The target is UPF0102 protein A2925_03345, from Candidatus Yanofskybacteria.

Target sequence: MTKISEIGFIAEGYVAQYLASKGYRILAQNYKKPWGEIDLIVEKDEVLVFVEVKANTADIAGFEPETRADREKMKKVVRTAQTYLTDKKIGSNQEWQVDIISLVFDKNRGVAKIKHFKNVEI

Starting nanobody, numbered sequentially along the chain: QVQLVETGGGLVQAGGSLRLSCAASGNISSIIHMGWFRQAPGKQRELVAAISRGGTPTYADSVKGRFTISRDNTKGSVYLQMNSLKPEDTAVYYCAAVSLESDDGVRIYWGRGTQVTVSS

Modelled complex:
Amino acid sequence: MTKISEIGFIAEGYVAQYLASKGYRILAQNYKKPWGEIDLIVEKDEVLVFVEVKANTADIAGFEPETRADREKMKKVVRTAQTYLTDKKIGSNQEWQVDIISLVFDKNRGVAKIKHFKNVEI
Amino acid sequence: QVQLVETGGGLVQAGGSLRLSCAASGNISSIIHMGWFRQAPGKQRELVAAISRGGTPTYADSVKGRFTISRDNTKGSVYLQMNSLKPEDTAVYYCAAVSLESDDGVRIYWGRGTQVTVSS
């Protein structure tokens, strides 16, 4: 949600290009509703993918156990994804999933790395 | 490695226009995203505008309709046309670029900044 930091600028510029280089088609970015938002909505091999971008500094491991805040965020992502399906009149036959893109930023070196977690359990 | 140099800052009266330029040198083919940030005295540095390699721009709400970002991927240059300037636009403007690194993700590079002063 917050985009005022340099890590937000990196995430916006890098994640979409990373996914495109992997064969994903970008359908929407920053899809927002009063109850939640989705960072990217993409498609590959007829699977609709709702992407949440998680950005951390290098001194925080990207695989920390799920916190209460993380679980609540994912609930909002799912609710917003379901809104998108309804708004676009996408039928129940459409396969879809939620992915997490973890971006780890080493501020001292000015370097960020990406990890892509596909089809996460909600 | 990428180096960024800003030009085009200066003093201008309210309602006036300025055009900022940022030239990249070094490994410019690896640059994927470029943008402009600004920092006013006593305030945090904020994103003003960004532009993807494909030319898709993003703007801060405070500058929409007044500022236009563009880029030349071949030269590694990014530009900010600033119209209808207000005293609130007074700040140091920084060029930023996100560059792909082999196997290690991306790196962000910053210019040294150029002063823009808008007098009333």

All structures and binding outcomes here are computed predictions, not measurements.

## Step 1: Arg107Asp

Arg107, in the binder's CDR3, hydrogen-bonds to the backbone of target Arg109 and rests against target Val111. Replacing it with aspartate is predicted to diminish binding. The complex can no longer be placed reliably, so contacts offer no explanation, and the starting design remains the reference.

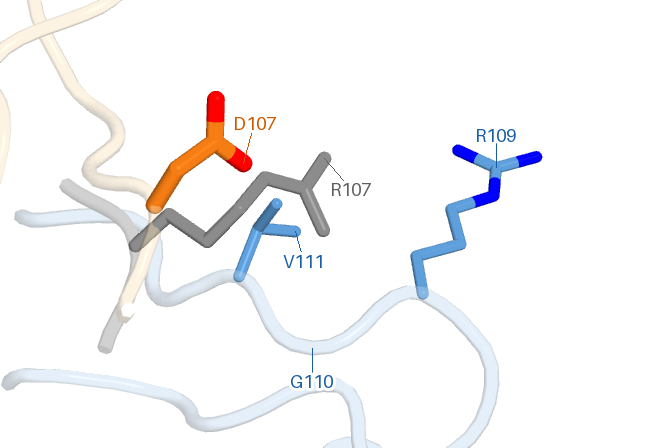
Arg107Asp beside target Arg109, Gly110 and Val111, with the old side chain gray, the new one orange and target residues blue. Dashes in these pictures mark polar contacts in a single prediction; some don't hold up in repeat predictions, and the text doesn't count them.

## Step 2: Gly35Ala

Gly35, in CDR1, only grazes target Phe9. With alanine here, predicted binding diminishes. The resulting pose is too uncertain to interpret, though an added methyl group may crowd the aromatic ring.

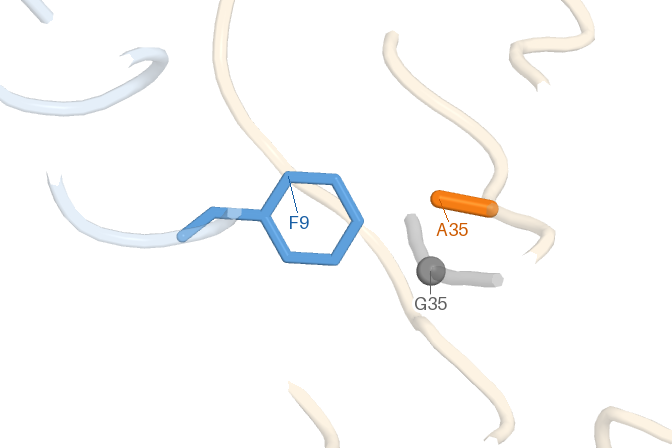
Gly35Ala beside target Phe9.

## Step 3: Asp104Glu

Asp104, in CDR3, forms a salt bridge with target Lys113. Lengthening it to glutamate is predicted to boost binding greatly, and this design becomes the reference. Glu104 pairs with target Lys22 instead and makes a backbone hydrogen bond to target Tyr14, while binder His33 gains contact with target Glu12. The longer side chain may let the loop settle differently against the target's helix.

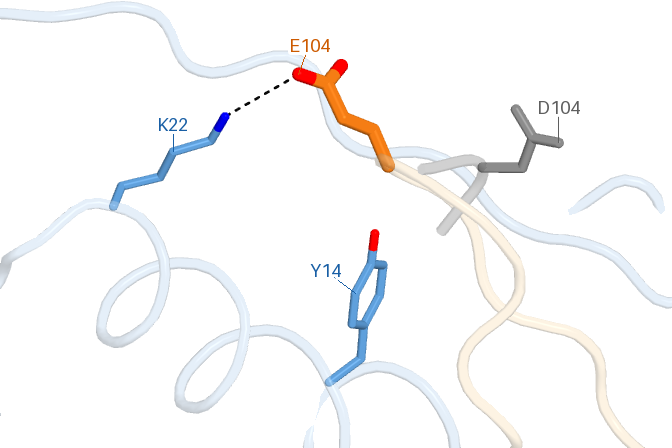
Asp104Glu with target Tyr14 and Lys22, the old binder laid onto the new pose.

## Step 4: Thr58Ile

Thr58, in CDR2, lies against target Glu12 and hydrogen-bonds to it. Isoleucine is predicted to diminish binding sharply. It still touches Glu12 but cannot form the bond, which probably leaves the carboxylate beside a poor partner. Binder Phe37 also loses target Ser5, and binder Gly105 loses its backbone bond to target Tyr14.

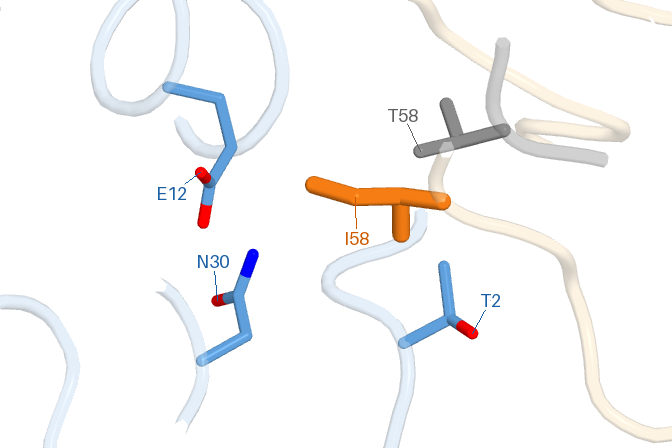
Thr58Ile with target Thr2, Glu12 and Asn30.

## Step 5: Ile108Leu

Ile108, in CDR3, nestles against target Phe9, Ile10, Phe105 and Gly110, with a backbone-to-backbone hydrogen bond to Gly110. The change to leucine boosts predicted binding and is carried forward. Leu108 keeps that bond and the hydrophobic contacts and also reaches target Glu6. Elsewhere, binder His33 gains a hydrogen bond to target Glu12, and binder Leu47 meets target Phe9. Branching farther from the backbone may fit this hydrophobic patch better.

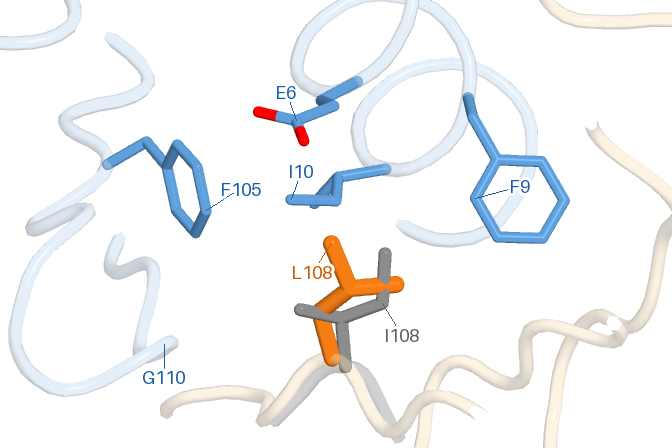
Ile108Leu with target Glu6, Phe9, Ile10, Phe105 and Gly110.

## Step 6: Leu100Lys

Leu100, in CDR3, only brushes target Tyr14 and Gln17 in this reference. Lysine leaves predicted binding about the same, and the reference stands. Lys100 merely skims Gln17, suggesting an edge position where a long side chain can turn its charge toward solvent.

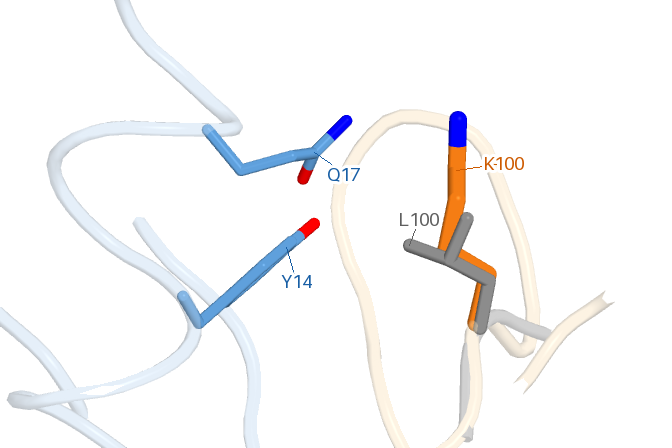
Leu100Lys with target Tyr14 and Gln17.

## Step 7: Glu104Asp/Gly105Thr

In the current pose, binder Glu104 makes a backbone hydrogen bond to target Tyr14, and binder Gly105 lightly touches target Tyr14, Ala112 and Lys113. Together, the replacements are predicted to boost binding, giving a new reference.

Asp104 restores the salt bridge to target Lys113 and bonds backbone to backbone with target Ile114. Binder Thr105 and Asp103 make backbone bonds to target Tyr14, and binder Leu100 now packs against that ring. The loop seems to engage both helix and strand more fully, though neither replacement can be credited alone.

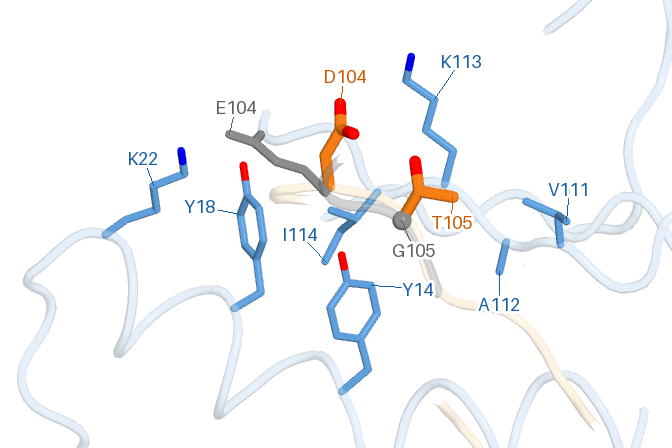
Glu104Asp/Gly105Thr with target Tyr14, Tyr18, Lys22, Val111, Ala112, Lys113 and Ile114.

## Step 8: Ile32Ser

Ile32, in CDR1, leans on target Tyr14. A large drop in predicted binding follows its replacement with serine. Ser32 hydrogen-bonds to the backbone of target Gly13 and touches target Gln17, but leaves Tyr14. Binder His33 also loses its bond to target Glu12. New polar contacts, including a salt bridge from binder Arg45 to target Glu6, apparently cannot make up for the lost hydrophobic cover on the tyrosine.

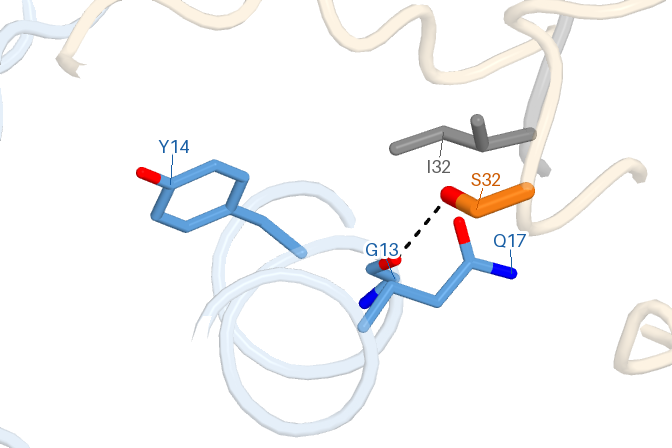
Ile32Ser with target Gly13, Tyr14 and Gln17.

## Step 9: Ala50Val/Arg107Thr

Ala50, in CDR2, sits against target Phe9, while binder Arg107 contacts target Val111 and the backbone of target Arg109. This pair is predicted to diminish binding greatly. Val50 still meets Phe9, but Thr107 loses the bond to Arg109 and only grazes target Gly110 and Val111. Binder His33 trades its bond to the target Glu12 side chain for bonds to the target backbone. Extra bulk beside Phe9 could be responsible, but the two effects cannot be separated.

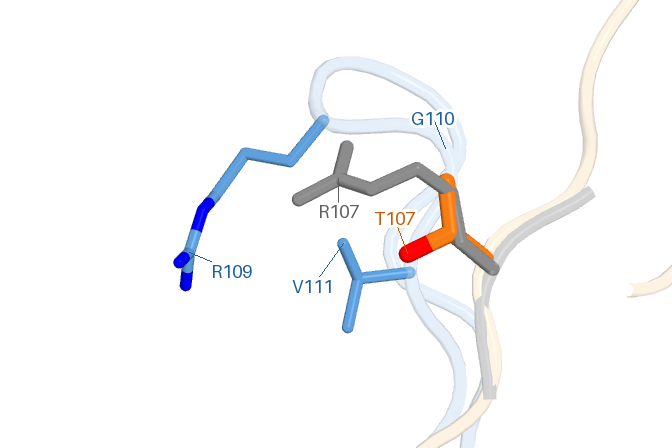
Arg107Thr with target Arg109, Gly110 and Val111.

## Step 10: His33Arg/Arg53Ser

His33, in CDR1, touches target Phe9, Glu12 and Gly13 and hydrogen-bonds to Glu12. Arg53, in CDR2, has no lasting contact with the target. Predicted binding is essentially unchanged by the pair, which is not kept. Arg33 contacts Phe9 and Glu12 and bonds to the Phe9 backbone, while Ser53 stays clear. Binder Thr58 loses its hold on Glu12, so gains and losses may cancel.

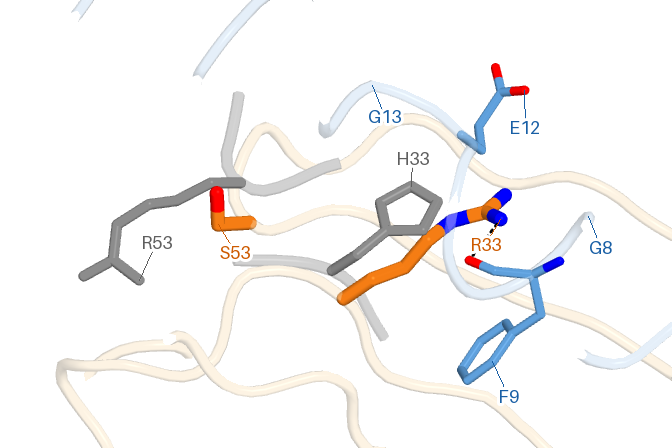
His33Arg/Arg53Ser with target Gly8, Phe9, Glu12 and Gly13.

## Step 11: Thr58His

Binder Thr58 still touches and hydrogen-bonds to target Glu12. Histidine makes little difference to predicted binding, so threonine stays. His58 preserves both interactions. Set beside the isoleucine result, this suggests that a well-placed hydrogen-bond donor matters more than threonine's shape.

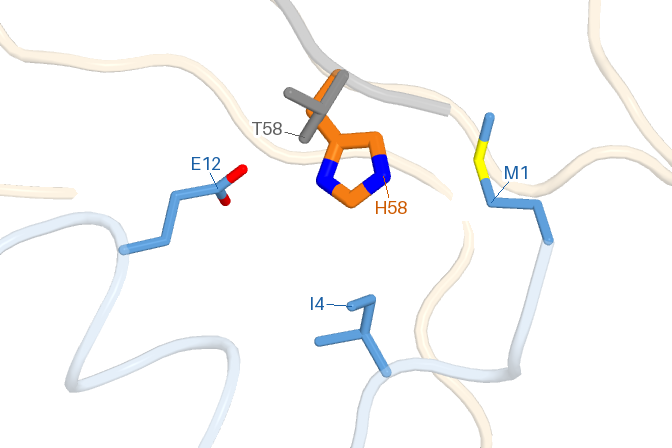
Thr58His with target Met1, Ile4 and Glu12.

## Step 12: Leu100Asp

Binder Leu100 now packs against target Tyr14. Aspartate is predicted to diminish binding substantially. Asp100 hardly reaches the ring, and the bond from binder His33 to target Glu12 disappears, as does the salt bridge from binder Asp104 to target Lys113. Since lysine was tolerated earlier, the likely trouble is a short, negatively charged side chain, which may unsettle an already acidic loop.

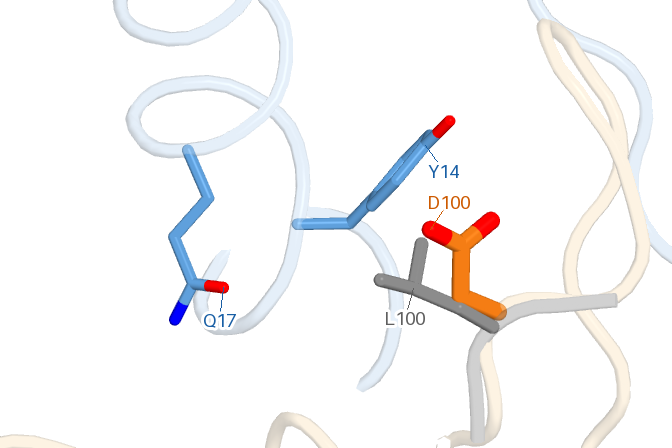
Leu100Asp with target Tyr14 and Gln17.

## Step 13: Gly35Ala

This replacement recurs in the current reference, where binder Gly35 again only grazes target Phe9. Predicted binding diminishes steeply. Ala35 does pack against Phe9, but binder Leu47 loses that ring, and the binder's polar links to target Glu12 through His33 and to target Lys113 through Asp104 break. The methyl group probably takes up room that Phe9 needs, shifting the wider interface.

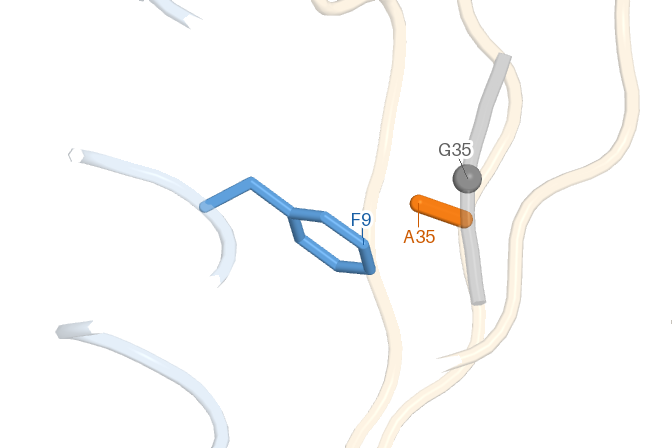
Gly35Ala beside target Phe9.

## Step 14: Leu100Gln

Glutamine takes the place of binder Leu100, which rests on target Tyr14. Binding is predicted to hold about level, and leucine is retained. Gln100 gives up the ring for a hydrogen bond to target Gln17, apparently an even trade. Hydrophobic packing therefore seems optional at this position.

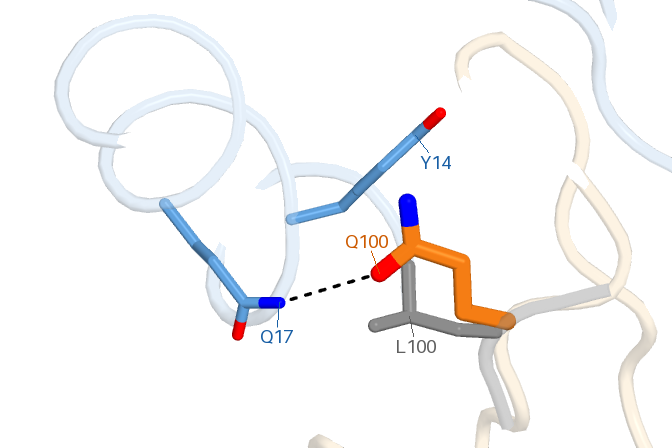
Leu100Gln with target Tyr14 and Gln17.

## Step 15: Thr58Tyr

Tyrosine replaces binder Thr58, the hydrogen-bond partner of target Glu12. The change is predicted to diminish binding. Tyr58 leaves Glu12 and only brushes target Ile4, and binder His33 loses Glu12 as well. Tyrosine can donate a hydrogen bond, but its long ring probably carries the hydroxyl beyond the carboxylate that threonine and histidine both reach.

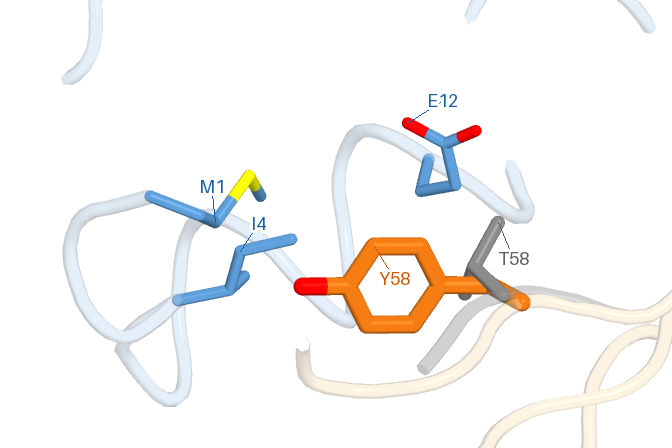
Thr58Tyr with target Met1, Ile4 and Glu12.

## Step 16: Arg107Gly

Glycine removes the side chain of binder Arg107, which bonds to the backbone of target Arg109 and lies against target Val111. Predicted binding barely moves, and the reference stands. Gly107 only skims target Gly110 and Val111, so the arginine's contacts appear dispensable. The loss in step 1 may thus reflect what aspartate introduces, and the loss in step 9 is unlikely to come simply from removing arginine.

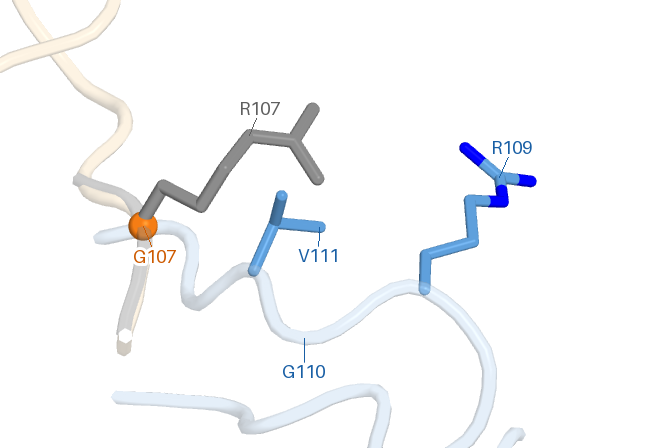
Arg107Gly with target Arg109, Gly110 and Val111.

## What the target wants from a binder

The best design overall is the reference from step 7. It carries Gly105Thr/Ile108Leu, with position 104 back at its original aspartate. Its modelled interface is confident, and it is predicted to bind far better than the starting nanobody.

Final sequence: QVQLVETGGGLVQAGGSLRLSCAASGNISSIIHMGWFRQAPGKQRELVAAISRGGTPTYADSVKGRFTISRDNTKGSVYLQMNSLKPEDTAVYYCAAVSLESDDTVRLYWGRGTQVTVSS

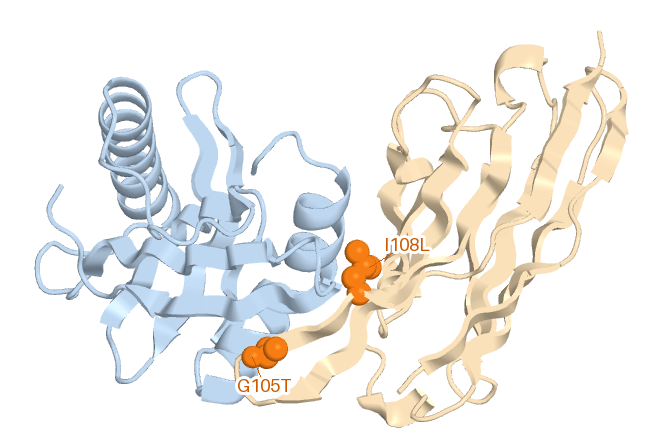
The whole final complex, with the target pale blue, the binder pale orange and side chains that differ from the start as orange spheres.

The predictions favor a snug, largely hydrophobic pocket for target Phe9, lined by binder His33, Phe37, Leu47, Ala50, Ala96, Val98 and Leu108. Leucine is preferred to isoleucine at binder position 108, and glycine at 35 appears to leave essential room. Target Tyr14 is best covered by a hydrophobic residue at binder position 32, as with isoleucine. Target Glu12 favors a donor of suitable reach at binder position 58, either threonine or histidine, alongside His33.

In CDR3, the favored arrangement has binder Asp104, Val106 and Leu108 bonding backbone to backbone with the target strand. Binder Thr105 bonds through its backbone to target Tyr14, and binder Asp103 and Asp104 pair with target Lys22 and Lys113, respectively. Binder position 100 accepts leucine, lysine or glutamine, and 107 accepts arginine or glycine.

The predictions disfavor aspartate at binder positions 100 and 107, serine at 32, even alanine's small bulk at 35, isoleucine or tyrosine at 58, and the combination Ala50Val/Arg107Thr.